Researcher: The binder covers a surface of exposed strands, with a helix and loops alongside, on an ACT domain-containing protein from Parapontixanthobacter aurantiacus.

The target sequence is: MIAEMAPVLSRTHYVFAETKDDRLLTRAFDQAFAVIREDEATTLVLPIVGAGKLGIDTKELVEFARIILSVHSDLEGVGLTAAVSTELARCGIACNVIAASRHDHIFVPACAAEEAVERLEQLAKDWGRD

The starting minibinder, 66 residues long, is: SKKIPRKKRVVIVREKNGAWVNIALYIGGRWYSTTVFLKKDKFSLEAVEKIVELFAEEVEEYVREN

The predicted pose of the binder on its target:
């Protein structure tokens, strides 16, 4: 499970853009990786290029890289999510986890992406040992 | 007031053939959630809102009884 995780770094970078404008949501939906609707606002997880084309000001937004985990997300592996989150926290790397039907998706600041992948690859090696 | 705030979070993750919709409601001091898949030809924001309303009604009834 953890030992078989194969983190893959996507070339696409993302922003998490907040909006209260449902017309923007409608225009953005086909480009969004995910949409998070809450009582206060909607968060759009968008490729940064797509956000720019939609006229979203991304200058103040954190640019995220997406790391795709190969372990199937229908495995309710509390241990996997906890281990990944704990390891990145130890490294001082913020993360957002979005579980999908086939993969978990880990979003980290783009500036920390290579370190995050390295640490997750090492986690998989250490877990598989013995 | 002793009213416990009701909160809602809906996470929609797009796939090739539709979208996964996770609906989480904070009612009566607890979170309740459900997940559905909507095929591309059945998906709309209106459909999502209808499912949210139905789930909220079920949770509120459960909370009233407990």
């Amino acid at each position: 499970m953890i030992a078989e995780m194969a983190p893959v770094l996507s070339r696409t970078h993302y922003v998490f853009a907040e909006t209260k404008d449902d017309r923007l949501l409608t225009r953005a939906f086909d480009q969004a990786f995910a949409v998070i609707r809450e009582d206060e606002a909607t968060t759009l997880v968008l490729p940064i290029v797509g956000a720019g084309k939609l006229g979203i000001d991304t200058k103040e937004l954190v640019e995220f890289a997406r790391i795709i985990l190969s372990v199937h997300s229908d495995l309710e592996g509390v241990g996997l999510t906890a281990a990944v989150s704990t390891e990145l926290a130890r490294c001082g790397i913020a993360c957002n986890v979005i579980a999908a039907s086939r993969h978990d998706h880990i979003f980290v600041p783009a500036c920390a992406a290579e370190e995050a992948v390295e640490r997750l690859e090492q986690l998989a090696k250490d877990w598989g040992r013995d | 007031s002793k009213k416990i705030p009701r909160k809602k979070r809906v996470v929609i993750v797009r796939e090739k053939n539709g979208a996964w919709v996770n609906i989480a409601l904070y009612i009566g001091g607890r979170w309740y959630s459900t997940t559905v898949f909507l095929k591309k030809d059945k998906f709309s924001l209106e459909a999502v809102e209808k499912i949210v309303e139905l789930f909220a009604e079920e949770v509120e009834e459960y909370v009233r009884e407990n």

How do they meet?

Modeller: Every structure and outcome here is a computed prediction, untested by experiment. The binder's first strand pairs with a target strand, its Val10, Ile12 and Arg14 making backbone hydrogen bonds to target Arg37, Val35 and Phe33. All swaps are in the binder, and each mutant is compared with the template, meaning the best design so far.

Researcher: Does Glu49Lys impair binding to the target?

Modeller: Yes, predicted binding is impaired. Glu49, on the binder's helix, forms a salt bridge with target Arg37. The mutant has no reliable placement, but lysine probably sets one positive charge against another.

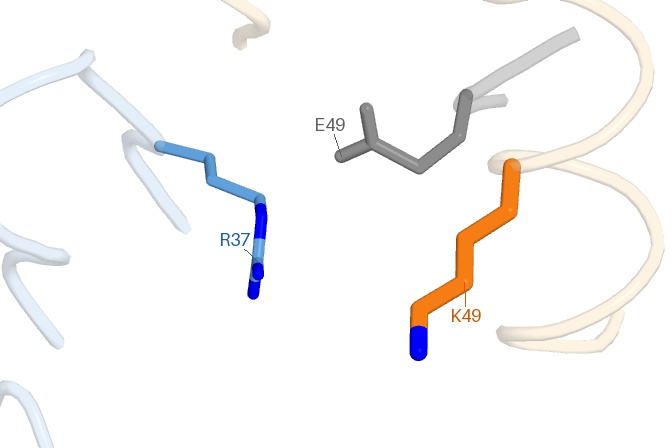
Glu49Lys beside target Arg37, with the old side chain gray, the new one orange and target residues blue. These views use one predicted model apiece and draw its polar contacts as dashes; the discussion ignores those that don't recur across predictions.

Researcher: Does Trp20His+Leu45Val weaken binding?

Modeller: Yes, it is predicted to. Trp20, on the binder's second strand, rests against target Ser101 and hydrogen-bonds to it, while helix residue Leu45 meets target Leu25. Smaller side chains may reach less well, but the mutant's position is uncertain and neither swap can be blamed alone.

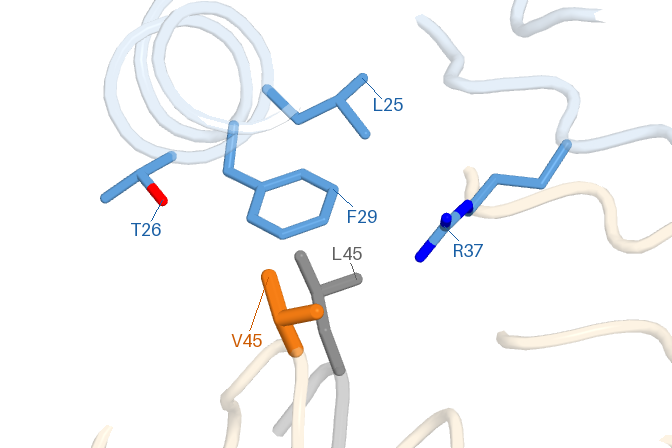
Leu45Val with target Leu25, Thr26, Phe29 and Arg37.

Researcher: Is Arg6Thr+Val10Leu bad news for binding?

Modeller: Yes, modelled binding suffers. On the binder's first strand, Arg6 only grazes target Asp39, and Val10 bonds to target Arg37 through its backbone, as leucine also could. The mutant finds no dependable arrangement, and these contacts don't explain why.

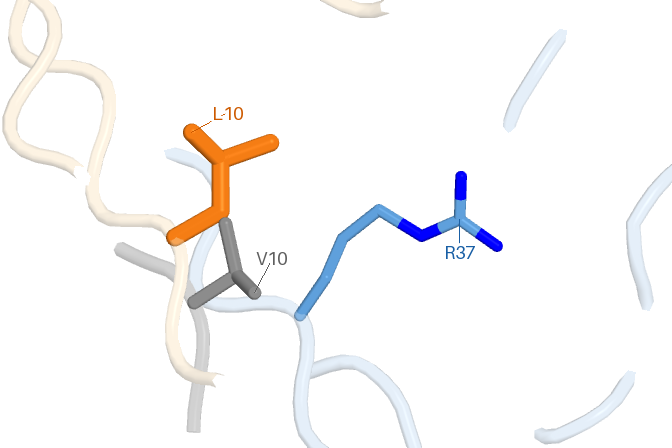
Val10Leu beside target Arg37.

Researcher: Suppose someone swaps in Arg14Gln+Glu15Leu. Is that an upgrade?

Modeller: No, a predicted downgrade. Binder Arg14 hydrogen-bonds to the backbone of target Phe29, Asp30 and Ala32, around the end of a helix, while its neighbour Glu15 has no lasting contact. Shorter, neutral glutamine may suit that site less, though the swaps are confounded and the new contacts are unclear.

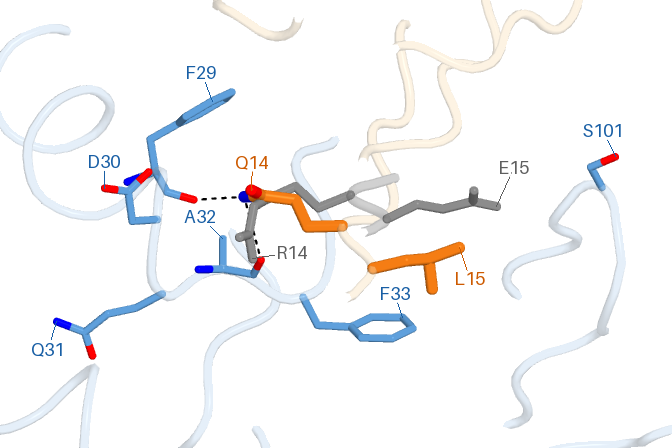
Arg14Gln+Glu15Leu with target Phe29, Asp30, Ala32, Phe33 and Ser101.

Researcher: Does Glu15Ser alone impair binding?

Modeller: Yes, computed binding is impaired, and the mutant cannot be placed with confidence. Since binder Glu15 has no steady partner on the target, the contacts offer no explanation.

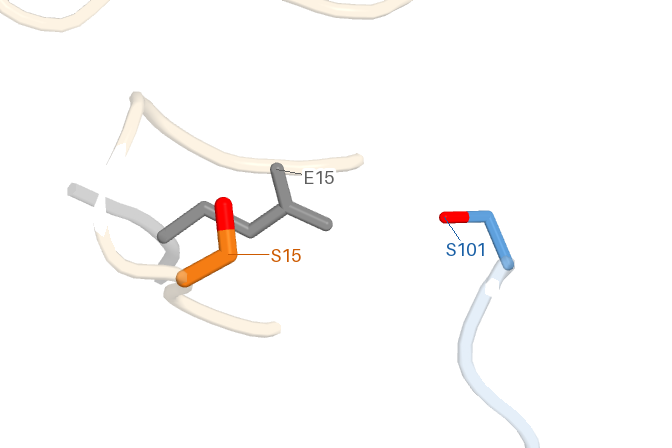
Glu15Ser with target Ser101.

Researcher: Does Lys8Val+Leu45Ile weaken binding?

Modeller: Yes, in the prediction it does. Lys8, on the binder's first strand, makes a backbone hydrogen bond to target Asp39, and binder Leu45 lies against target Leu25. Isoleucine branches closer to the backbone and may fit differently, but with paired swaps and no trustworthy mutant complex, that is a guess.

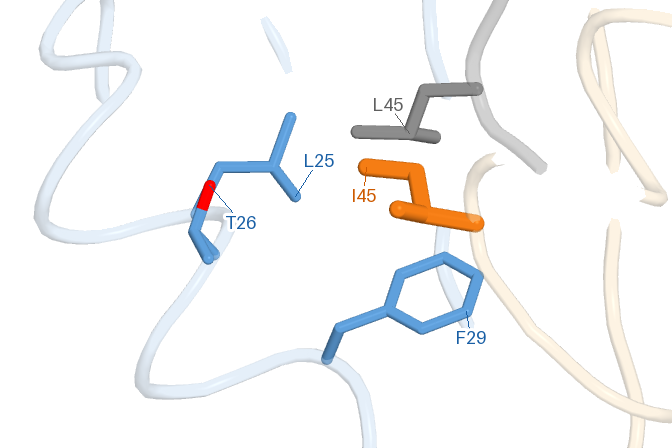
Leu45Ile with target Leu25, Thr26 and Phe29.

Researcher: Is Phe43Val bad news?

Modeller: No, good news: predicted binding rises sharply, and this mutant becomes the template. The binder's loop residue 43 sits against target Phe29 both before and after. Compact valine plausibly keeps the hydrophobic contact while letting the binder settle better than a bulky ring does.

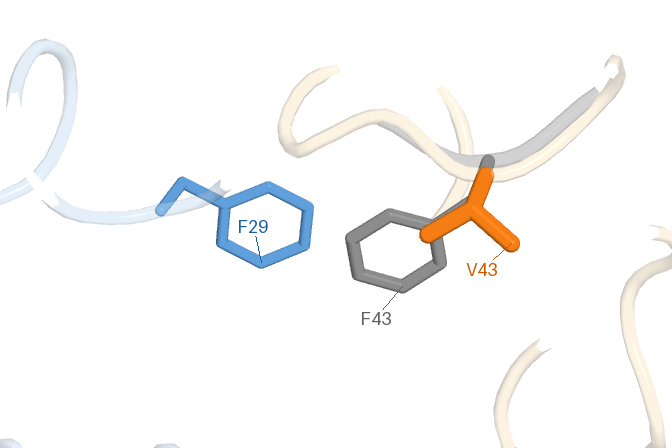
Phe43Val beside target Phe29, with the earlier binder laid onto the mutant's pose.

Researcher: Would Val13Ala+Arg14His be an upgrade?

Modeller: No, a modelled downgrade. Val13, on the binder's first strand, nestles against target Phe33 and Ile98, whereas alanine only skims target Phe33 and Ala34. Histidine keeps the strand pairing and the bond to target Phe29, but loses arginine's bond to the backbone of target Ala32. Either loss could matter, despite a new contact between binder Arg9 and target Ile36.

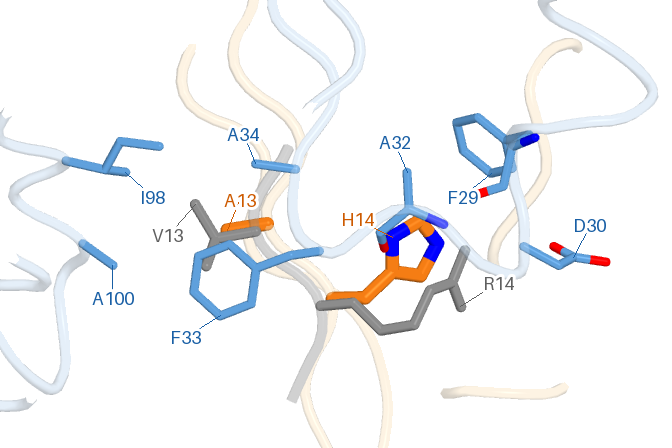
Val13Ala+Arg14His with target Phe29, Ala32, Phe33, Ala34 and Ile98.

Researcher: Does Val11Glu+Val43His impair binding?

Modeller: Yes, predicted binding is severely impaired. Binder position 11, on the first strand, still meets target Ile36, and position 43 still meets target Phe29. Binder Arg9 and Arg14 even gain contacts. The likely trouble is charged or polar groups pressed against hydrophobic partners, though each swap's share is unknown.

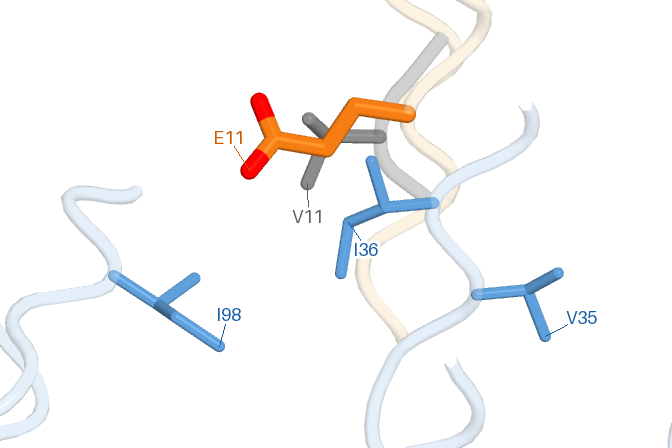
Val11Glu with target Val35, Ile36 and Ile98.

Researcher: Does Ser44Phe weaken binding?

Modeller: Yes, the computed loss is large. Ser44, in the binder's loop, just brushes target Phe29, and with phenylalanine no convincing complex emerges. There may be too little room for a ring.

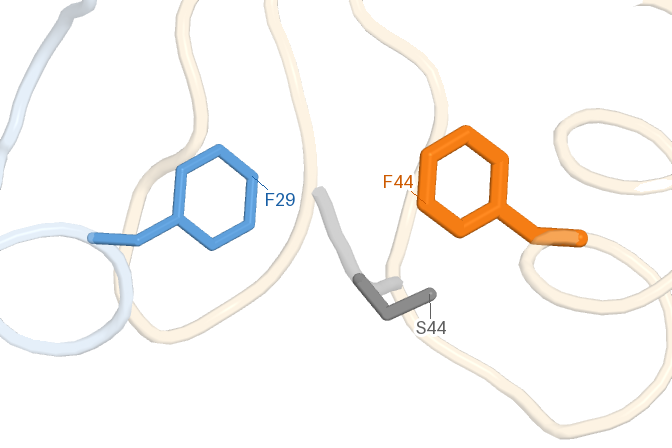
Ser44Phe beside target Phe29, with the mutant laid onto the template's pose.

Researcher: Is Ser44Ile bad news for binding?

Modeller: Yes, predicted binding suffers badly. Isoleucine makes fuller contact with target Phe29 than serine does, but binder Val43 loses its hold on that ring. Bulk at 44 seems to displace a useful neighbour, and extra contacts from binder Arg9 and Arg14 don't compensate.

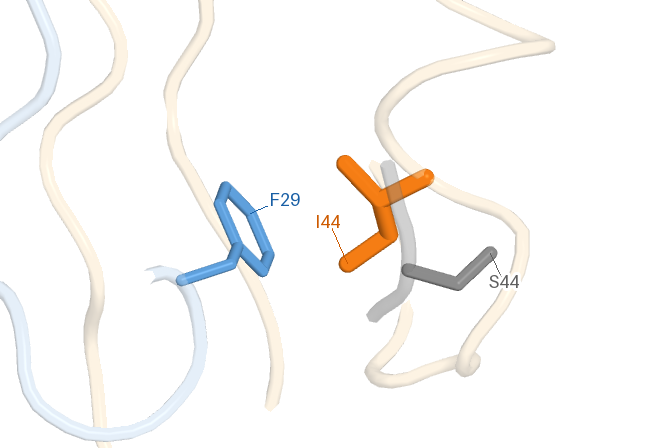
Ser44Ile beside target Phe29.

Researcher: Suppose the swaps are Trp20Asp+Glu49Asp. Is that an upgrade?

Modeller: Yes, a predicted upgrade, and both join the template. Where tryptophan now merely leans on target Ser101, aspartate hydrogen-bonds to its backbone and side chain, which probably suits this polar loop. Binder Asp49 keeps the salt bridge with target Arg37, and binder Glu15 gains contact with target Ala100 and a hydrogen bond to target His105. The credit belongs to the pair.

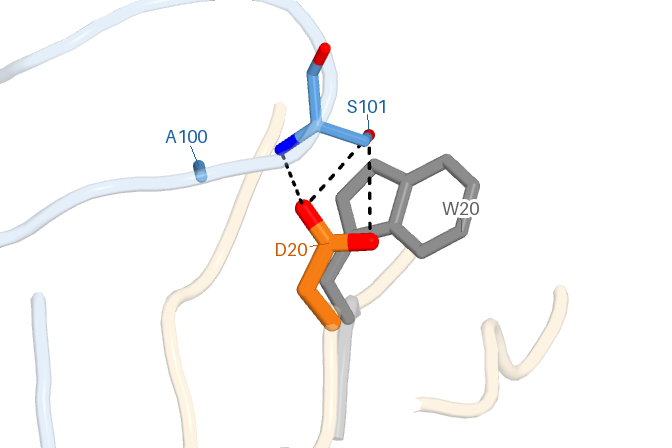
Trp20Asp with target Ala100 and Ser101.

Researcher: Does Arg14Lys+Glu15Thr impair binding?

Modeller: No, modelled binding is left intact, and the template stays. Lysine preserves arginine's bonds to the backbone of target Phe29 and Ala32. Threonine gives up glutamate's contacts with target Ala100 and His105, so either those matter little or lysine offsets their loss.

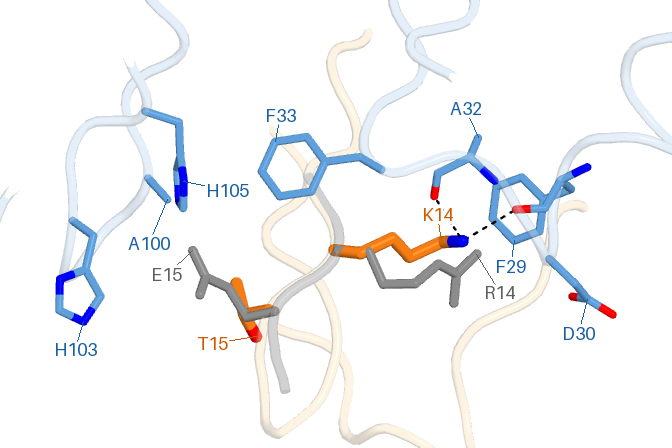
Arg14Lys+Glu15Thr with target Phe29, Ala32, Phe33, Ala100 and His105.

Researcher: Does Lys7Arg+Ser44Thr weaken binding?

Modeller: No, it is predicted to strengthen it, and both swaps carry forward. Lys7, on the binder's first strand, hardly reaches target Asp39, whereas arginine forms a salt bridge with target Glu40. Threonine, like serine, only brushes target Phe29. The bridge to this acidic loop is a plausible cause, though it isn't isolated.

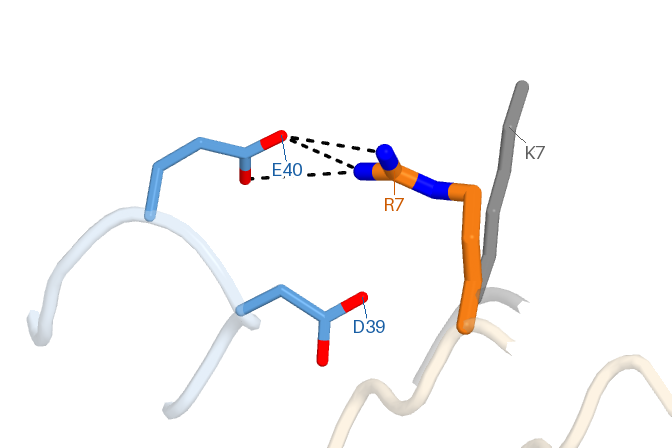
Lys7Arg with target Asp39 and Glu40.

Researcher: Is Arg6Glu+Arg14Lys bad news?

Modeller: No, good news: computed binding rises, making this the template. Binder position 6 still only grazes target Asp39. Lysine keeps the bonds to the target backbone and trades arginine's salt bridge with target Asp30 for packing against target Phe29 and Phe33, while binder Glu15 loses a bond to target His103. That packing may help, but the earlier lysine mutant comes out level, so the cause is unsettled.

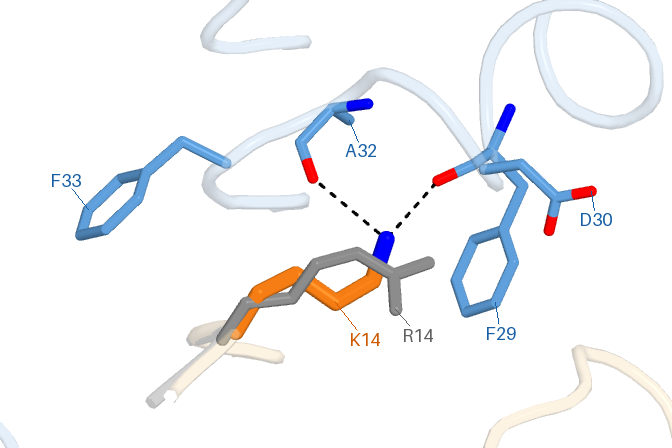
Arg14Lys with target Phe29, Asp30, Ala32 and Phe33.

Researcher: Would Asn22Gln+Glu46Ala be an upgrade?

Modeller: No, more of a wash in the prediction, so neither is kept. Glutamine, on the binder's second strand, reaches the backbone of target Ala99 with a hydrogen bond that asparagine lacks. Binder helix position 46 has no steady contact either way. An added bond need not pay, perhaps because it replaces one to water.

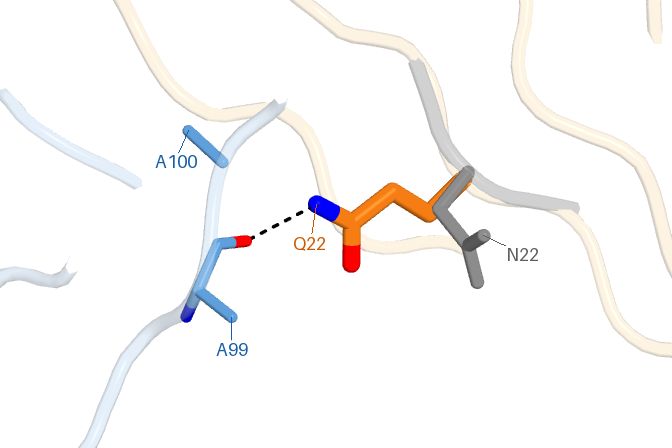
Asn22Gln with target Ala99 and Ala100.

Researcher: Does Pro5Val+Ile51Ala impair binding?

Modeller: No, binding is expected to stay about the same, and the template is unchanged. Neither binder position, 5 in a loop or 51 in the helix, engages the target consistently before or after.

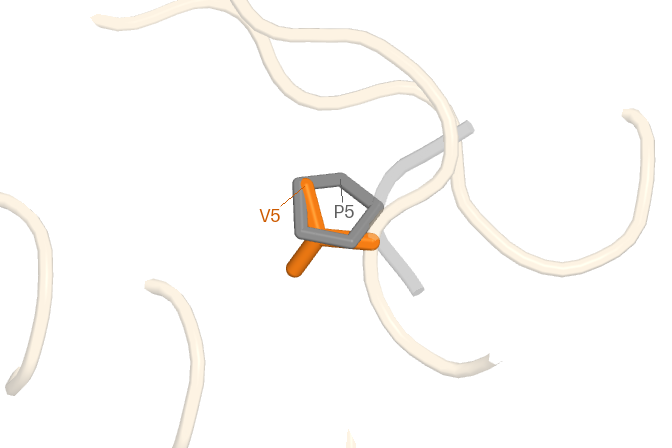
Pro5Val, with no target residue near enough to draw.

Researcher: Does Ile27Val+Gly28Arg weaken binding?

Modeller: No, predicted binding looks unaffected, and the template stands. These positions, on the binder's second strand and the following loop, lack stable target contacts in either form. Binder Glu15 regains its bond to target His103 without evident benefit.

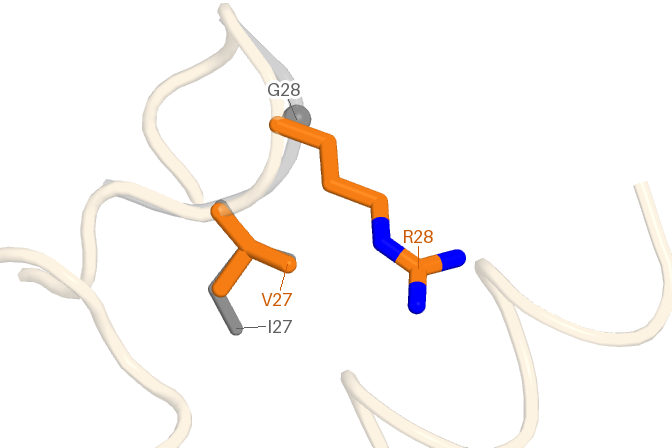
Ile27Val+Gly28Arg, with no target residue within drawing range.

Researcher: Is Leu45Ala bad news for binding?

Modeller: Yes, modelled binding suffers greatly. Binder Leu45 fits against Leu25, Thr26 and Phe29 on the target's helix, and alanine scarcely reaches them. A new bond from binder Lys14 to the backbone of target Asp30 doesn't rescue it. This lone swap suggests that the patch needs leucine's hydrophobic bulk.

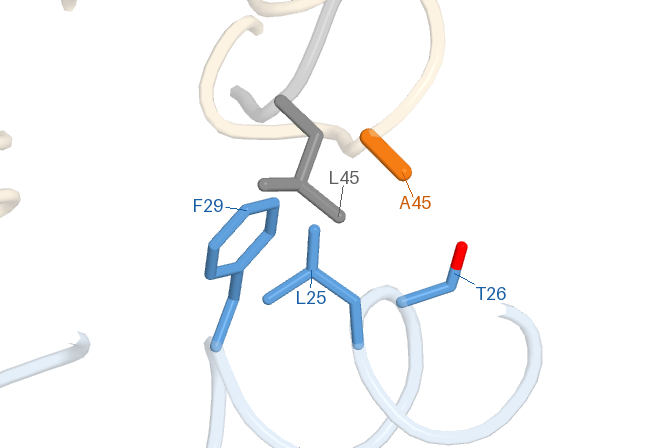
Leu45Ala with target Leu25, Thr26 and Phe29.

Researcher: Which design comes out best overall?

Modeller: The one carrying Arg6Glu+Lys7Arg+Arg14Lys+Trp20Asp+Phe43Val+Ser44Thr+Glu49Asp. It is predicted to bind far better than the start, with a confidently modelled interface.

Its sequence is: SKKIPERKRVVIVKEKNGADVNIALYIGGRWYSTTVFLKKDKVTLEAVDKIVELFAEEVEEYVREN

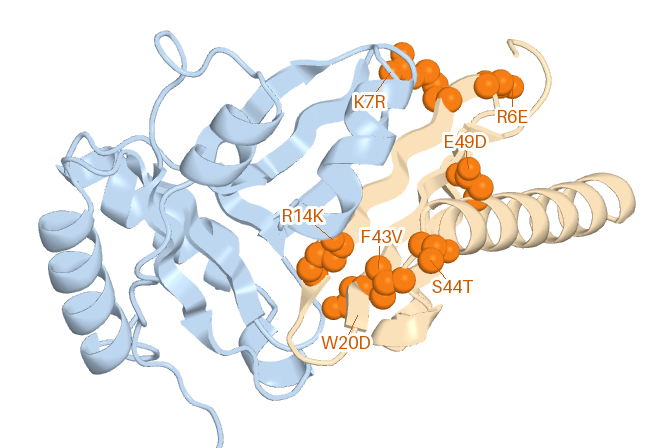
The whole final complex, with the target pale blue, the binder pale orange and side chains that differ from the start as orange spheres.

Researcher: So what does this target want from a binder?

Modeller: The predictions favor a strand paired with target Phe33, Val35 and Arg37, carrying hydrophobic side chains: binder Val11 against target Ile36, Ile12 against target Phe29 and Val35, and Val13 against target Phe33, Ile98 and Ala100. Around target Phe29, they favor compact valine at binder position 43, small serine or threonine at 44, and leucine at 45.

The favored polar partners are lysine or arginine at binder 14 for the backbone at the end of the target's helix, arginines at 7 and 9 for the target's acidic Glu38 to Glu40, an acid at 49 for target Arg37, and aspartate at 20 for target Ser101. Several of these rest on paired swaps, and binder Arg9 on its contacts alone.

The clearest things to avoid in the binder are bulk at 44, alanine at 45, phenylalanine at 43 and a positive charge at 49. Serine at 15 also fares worse in the starting design, for unclear reasons. More tentatively, the predictions disfavor charge at 11, a smaller residue at 13, and glutamine or histidine at 14.